Client: My target is the chi subunit of DNA polymerase III from Pseudomonadota: MTEVSFYSHATDKLGIARQLIAKAWAQKLNVLIYAPDETVAADIDRLLWTQPALSFIPHCRDSSPLAASTPVIIGMNADALPSADVLVNLGEEPPPVFSRFERLVEIVTEEESDVLKGRQRYRFYRDRGYELVNHDLRNRGQQ

My starting minibinder is: QKKKKKKGSKKEKKKEREREKKMWPTIKYKLLKKELKKEEKKGNKEAVEELKYDLEFIRKVIAQ

Predicted starting complex, target first:
């Protein structure tokens, strides 16, 4: 059953996403990044190319002919999401077919509108009986 | 009227996005080519092999 991990109080949603993607890839896990908004998809793509400057995470969009052999995929087409070990949600709604993934990663910033949408997603998973794990990023900053 | 105005703006945005798609991989390719030369001079065979693999992937991205 899918484990849903919320990373709350993020100061930078896409920066946290990049860090979590890099961690999963270092563990040899395949990652699907759900980013149905073109602006969000372009922004996470840029971060994966540029940060850190001297490291490289192989990635491409789900529309690329390289997708079948690429460990990190930016998934934009809700109707045809490829499988992966970890699903990272960069959309406002629960990703379609999220229950087919072993791990789902949710990131919530301190922006009021994002908090409200994040609470809606949290309730959605809770009401359906999924295991929820919360990582308060303010606690990480204390260490 | 409205369609003509948006059609021109949409075409400009599409061109800019297409340039950006190749810009970041090209910059990364150049940076890693420099790193490859450095690691070759050091004789670091593991790093050289990893960089060659990465550069081939990036080359395929640019060729699209």
């Amino acid at each position: 059953m899918t484990e849903v991990s919320f990373y709350s109080h993020a100061t930078d949603k896409l920066g946290i996403a990049r860090q979590l993607i890099a961690k999963a890839w270092a563990q040899k896990l395949n990652v699907l990044i759900y980013a149905p908004d073109e602006t969000v998809a372009a922004d996470i793509d840029r971060l994966l190319w540029t940060q850190p400057a001297l490291s490289f995470i192989p990635h491409c969009r789900d529309s690329s002919p390289l997708a079948a052999s690429t460990p990190v995929i930016i998934g934009m087409n809700a109707d045809a999401l490829p499988s992966a070990d970890v699903l990272v949600n960069l959309g406002e709604e629960p990703p379609p077919v999220f229950s087919r993934f072993e791990r789902l990663v949710e990131i919530v910033t301190e922006e009021e509108s994002d908090v409200l949408k994040g609470r809606q997603r949290y309730r959605f998973y809770r009401d359906r009986g999924y295991e929820l794990v919360n990582h308060d990023l303010r606690n990480r900053g204390q260490q | 009227q409205k369609k003509k105005k948006k059609k021109g703006s949409k075409k400009e945005k599409k061109k800019e996005r297409e340039r950006e798609k190749k810009m970041w991989p090209t910059i990364k390719y150049k940076l890693l080519k420099k790193e490859l030369k450095k690691e070759e001079k050091k004789g670091n065979k593991e790093a050289v092999e990893e960089l060659k693999y990465d550069l081939e992937f990036i080359r395929k991205v640019i060729a699209q």

How does it sit?

Consultant: All structures and effects here are computed, not measured. On the binder's second helix, Trp24, Pro25 and Lys28 gather around target Trp49, with Lys28 hydrogen-bonding to the target's backbone. On its third, Asp54, Phe57 and Ile58 meet target Phe56, while Ile58 and Val61 reach target Trp49. Each step edits the best design so far, the parent.

Client: Are proline in place of Leu32 and tyrosine in place of Phe57 expected to increase affinity?

Consultant: No, a large decrease is expected, with no reliable pose. Proline may distort the second helix, while tyrosine adds a hydroxyl where Phe57 lay against target Phe56, Pro58 and Thr70. Either could be responsible.

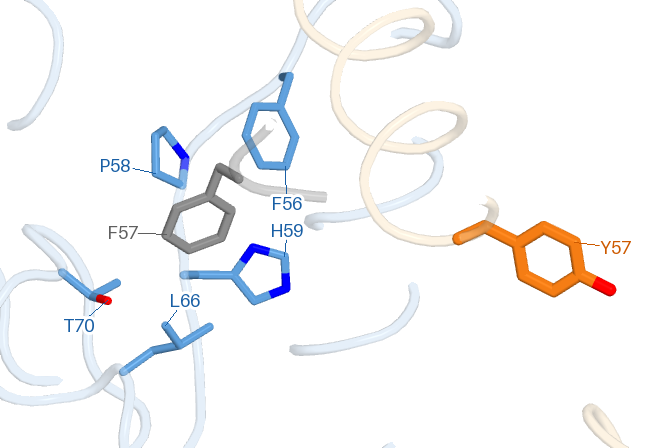
Tyrosine in place of Phe57, overlaid on the parent's pose near target Phe56 and Pro58, with the old side chain gray, the new orange and the target blue. Here and below, any dashes link polar atoms that lie close in one sampled model; some don't hold up in repeat predictions, and the text doesn't count them.

Client: With isoleucine in place of Pro25 and histidine in place of Leu31, is binding stronger or weaker?

Consultant: Much weaker, by prediction, and the binder's placement becomes uncertain. Pro25 rested on target Trp49, where a branched side chain may fit poorly; Leu31 only grazed target Ala53.

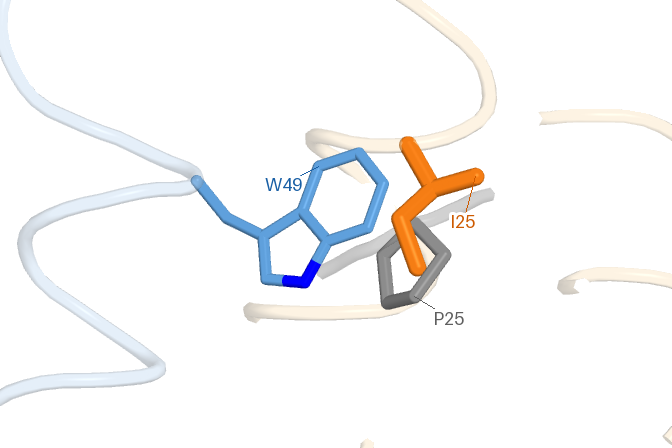
Isoleucine in place of Pro25, beside target Trp49.

Client: True or false: valine in place of Leu32 and asparagine in place of Val61 loosen binding.

Consultant: True, predicted binding is far looser, with no dependable pose. Leu32 made only glancing contact, but Val61 covered target Trp49, whose ring probably prefers a nonpolar neighbour to an amide.

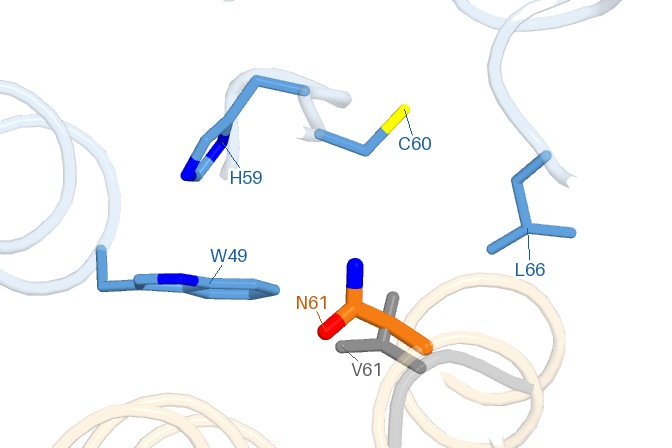
Asparagine in place of Val61, near target Trp49, His59 and Leu66.

Client: Do glycine in place of Lys28 and arginine in place of Phe57 gain or lose affinity?

Consultant: They lose much predicted affinity, and no convincing complex forms. Glycine cannot reproduce Lys28's hydrogen bonds to the backbone of target Trp49, Pro52, Ala53 and Ser55, and arginine brings charge to a largely nonpolar patch.

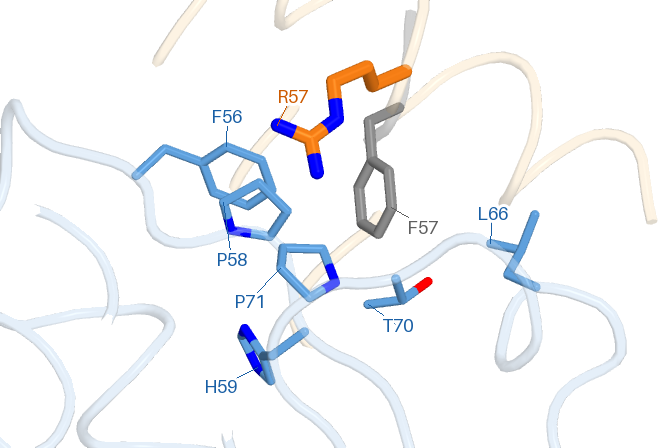
Arginine in place of Phe57, overlaid on the parent's pose near target Phe56, Pro58 and Thr70.

Client: I wonder how lysine in place of Arg17 and phenylalanine in place of Leu31 affect recognition.

Consultant: Predicted recognition suffers badly. The binder sits differently, with Phe31 against target Arg46 and Trp49, and position 17 loses its faint contact with target Glu38. The new ring may favor a competing, poorer arrangement.

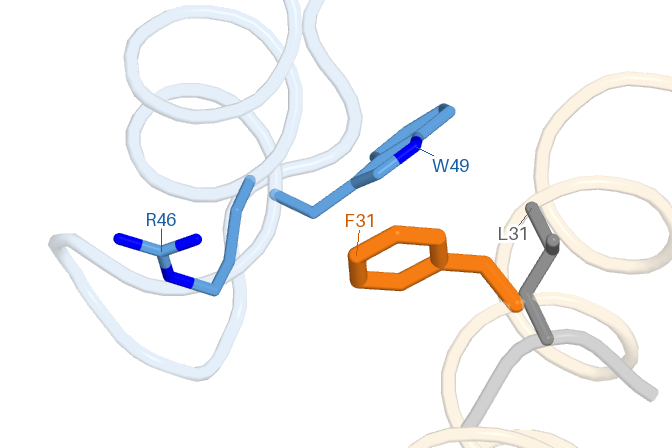
Phenylalanine in place of Leu31, by target Arg46 and Trp49, with the parent overlaid on the new pose.

Client: Do leucine in place of Pro25 and isoleucine in place of Leu32 disrupt association?

Consultant: Yes, severely, as modelled. Both new side chains reach target Phe56, and salt bridges form elsewhere, but binder Trp24 and Lys28 lose their packing on target Trp49. Those central contacts seem to outweigh the additions.

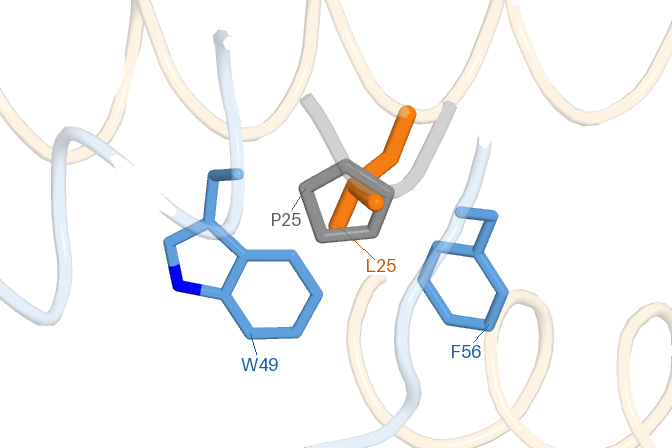
Leucine in place of Pro25, by target Trp49 and Phe56, with the parent overlaid on the new pose.

Client: Should leucine in place of Phe57 and methionine in place of Gln64 raise affinity?

Consultant: No, a decrease is expected. Leu57 keeps target Phe56 and Pro58 but falls short of Thr70. At the binder's tip, Met64 still meets target Pro65 and Leu66 but loses the hydrogen bond to Ser64. Either loss could matter.

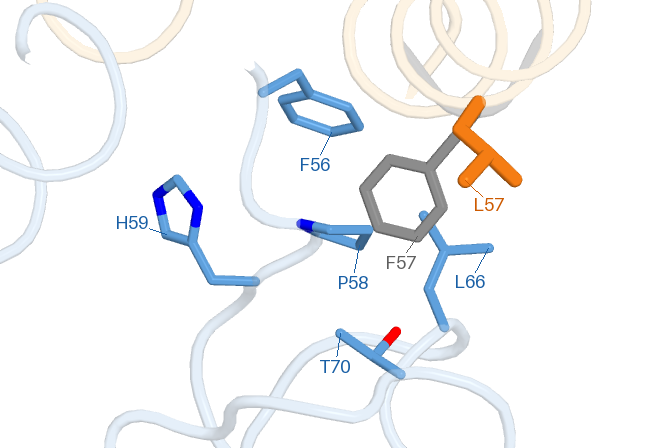
Leucine in place of Phe57, near target Phe56, Pro58 and Thr70.

Client: Stronger or weaker with lysine in place of Arg17 and glutamate in place of Leu32?

Consultant: Weaker, in the prediction, although Lys17 gains a salt bridge with target Asp43. Glu32 skims target Leu54, Ser55 and Phe56, and its charge may be unwelcome beside that mostly nonpolar loop.

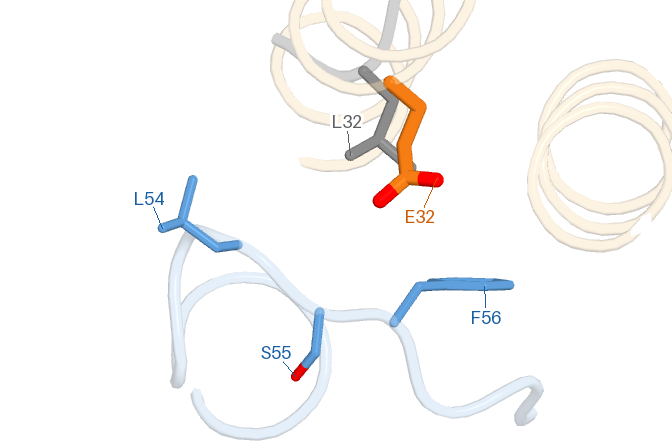
Glutamate in place of Leu32, near target Leu54, Ser55 and Phe56.

Client: True or false: with phenylalanine in place of Trp24 and arginine in place of Lys28, it binds less tightly.

Consultant: True, far less tightly, as computed. Phe24 retains target Arg46, Trp49 and Thr50, but offers a smaller ring. Arg28 adds packing yet loses the backbone bond to target Ser55. Such similar contacts hardly explain the drop, though exact fit may matter.

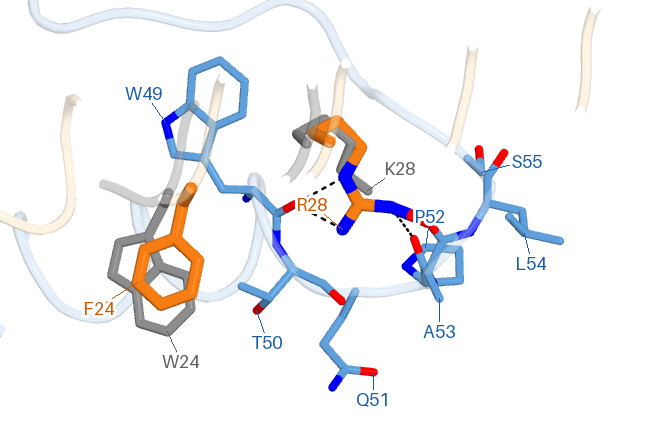
Phenylalanine in place of Trp24 and arginine in place of Lys28, near target Trp49, Thr50 and Ser55.

Client: Is affinity gained or lost with tyrosine in place of Arg17 and asparagine in place of Leu32?

Consultant: Predicted affinity is gained, making this the parent. Arg17 merely brushed target Glu38; Tyr17 lies against target Ala42 and Asp45 and hydrogen-bonds to Asp45 and Arg61. Binder Trp24 also reaches target Asp45. Asn32 stays marginal, so tyrosine, combining a ring with a hydroxyl, is the likelier contributor, though it is not isolated.

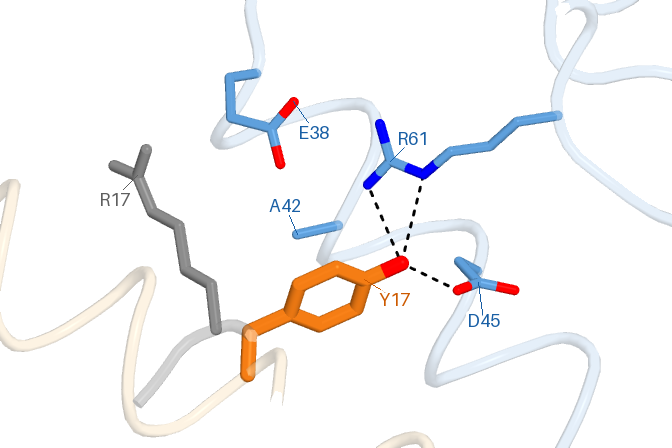
Tyrosine in place of Arg17, among target Ala42, Asp45 and Arg61.

Client: How do asparagine in place of Lys2 and aspartate in place of Trp24 affect recognition?

Consultant: Modelled recognition suffers greatly, leaving no trustworthy pose. Lys2, on the first helix, had no lasting contact. Trp24 spanned target Asp45, Arg46, Trp49 and Thr50, a surface a short acid presumably cannot cover.

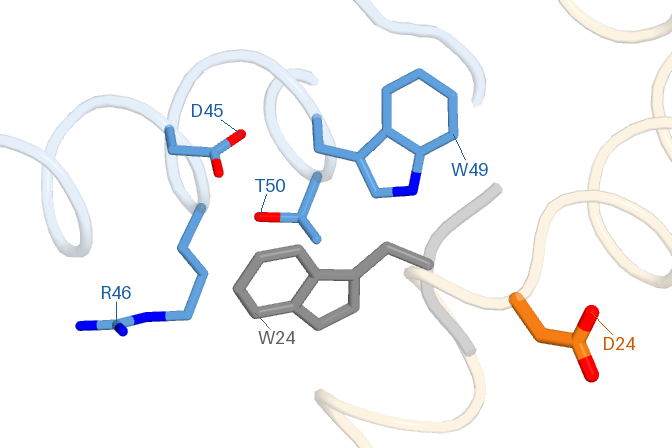
Aspartate in place of Trp24, near target Asp45, Arg46 and Trp49.

Client: Is association disrupted by phenylalanine in place of Lys5 and leucine in place of Asn32?

Consultant: No, predicted association improves, and this becomes the parent. The restored Leu32 now settles against target Leu54, as does binder Glu35, plausibly shielding that greasy side chain. Position 5 has no steady target contact before or after, so contacts cannot explain any share it has.

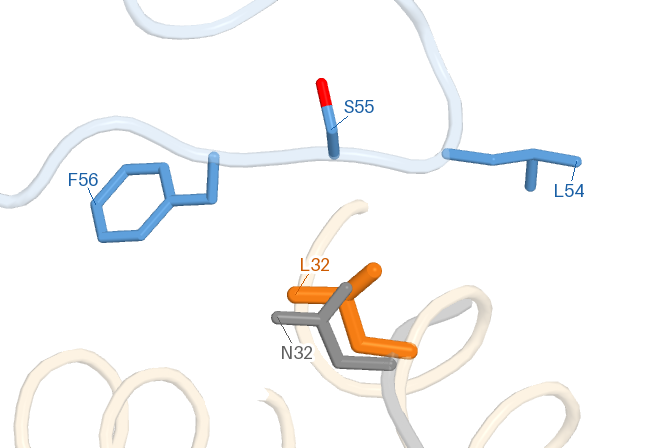
Leucine in place of Asn32, near target Leu54 and Phe56.

Client: Would aspartate in place of Trp24 and alanine in place of Val48 increase affinity?

Consultant: No, a steep decrease is expected, without a credible pose. Val48, on the third helix, lay outside the interface. A second collapse with Asp24 points to the missing tryptophan ring.

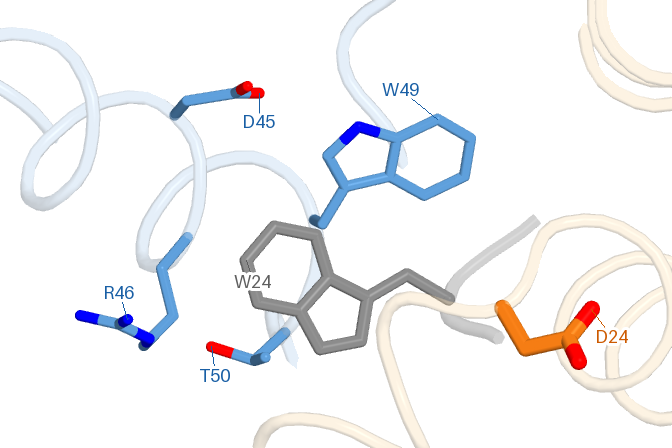
Aspartate in place of Trp24, by target Trp49 and Thr50.

Client: Would glutamate in place of Pro25 and alanine in place of Phe57 make a stronger or weaker binder?

Consultant: Far weaker, the prediction says, and its position is unresolved. Glutamate puts charge beside target Trp49, while alanine removes the ring that touched target Phe56, Pro58, His59 and Thr70. Both plausibly cost nonpolar packing.

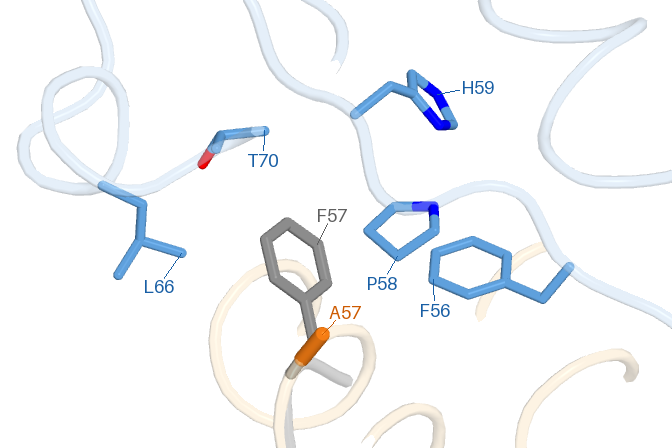
Alanine in place of Phe57, overlaid on the parent's pose near target Phe56, Pro58 and His59.

Client: True or false: tyrosine in place of Trp24 and asparagine in place of Lys28 weaken binding.

Consultant: True, predicted binding is much weaker, with no settled pose. Tyrosine may not cover tryptophan's footprint, and asparagine is probably too short to reach the target backbone that lysine held.

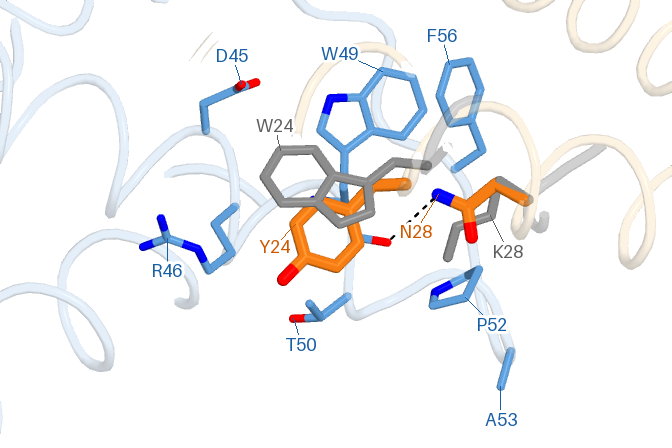
Tyrosine in place of Trp24 and asparagine in place of Lys28, near target Arg46, Trp49 and Pro52.

Client: Do asparagine in place of Glu20 and arginine in place of Glu35 gain or lose affinity?

Consultant: They lose predicted affinity. Neutral Asn20 gives up the salt bridge to target Arg46. Arg35 trades packing on target Leu54 for a bond to its backbone. Binder Leu31 also leaves target Leu54, and binder Trp24 leaves target Asp45, so one new bond apparently cannot compensate.

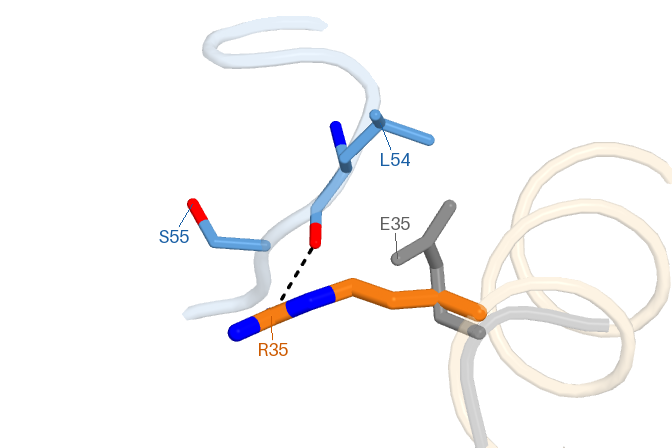
Arginine in place of Glu35, beside target Leu54 and Ser55.

Client: What happens to recognition with glutamate in place of Lys28 and methionine in place of Glu35?

Consultant: Computed recognition deteriorates sharply, and no clear pose emerges. Lysine's amine suits backbone carbonyl oxygens, which glutamate would probably repel. Methionine's effect beside target Leu54 cannot be separated from that.

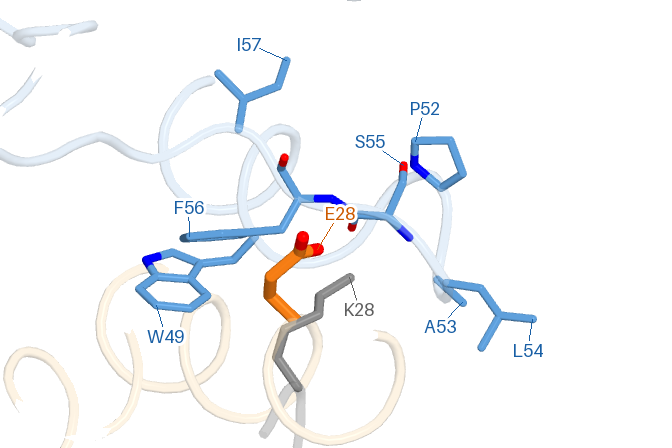
Glutamate in place of Lys28, overlaid on the parent's pose near target Trp49, Pro52 and Ser55.

Client: Do lysine in place of Tyr17 and serine in place of Glu35 disrupt association?

Consultant: Yes, predicted association is heavily disrupted. Lys17 loses tyrosine's hold on target Ala42, Asp45 and Arg61, and Ser35 no longer reaches target Leu54. Binder Glu20's salt bridge also goes, suggesting a wider loosening.

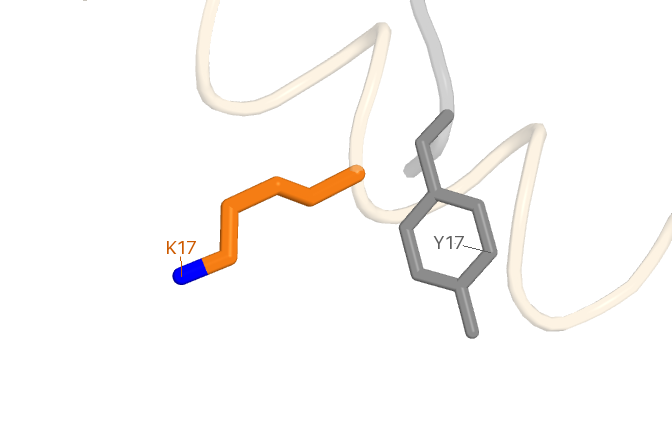
Lysine in place of Tyr17, with the parent overlaid on the new pose and no target residue close enough to draw.

Client: Which design is best overall?

Consultant: The one carrying phenylalanine in place of Lys5 and tyrosine in place of Arg17, with Leu32 restored. It has a confidently modelled interface and is predicted to bind far better than the start: QKKKFKKGSKKEKKKEYEREKKMWPTIKYKLLKKELKKEEKKGNKEAVEELKYDLEFIRKVIAQ

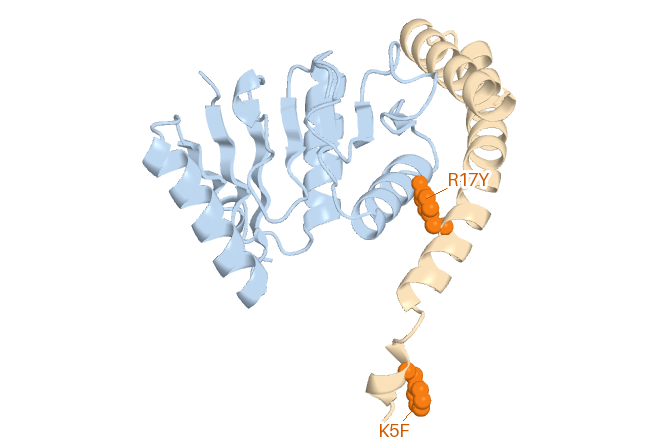
The final complex, target pale blue and binder pale orange, with side chains that differ from the start as orange spheres.

Client: What does this target want from a binder?

Consultant: The predictions favor close packing around target Trp49 and Phe56: on the binder, a broad tryptophan at 24, compact proline at 25, phenylalanine at 57 and nonpolar Ile58 and Val61. They favor lysine at 28 to bond with the target's backbone. Around that core, they favor tyrosine at 17 against target Asp45 and Arg61, an acid at 20 facing target Arg46, and Leu31, Leu32 and Glu35 over target Leu54.

Avoid shrinking the core rings, adding charge to nonpolar patches, replacing Lys28 even with arginine, or gaining peripheral contacts at the expense of target Trp49. Because the edits come in pairs, these individual preferences remain inferences.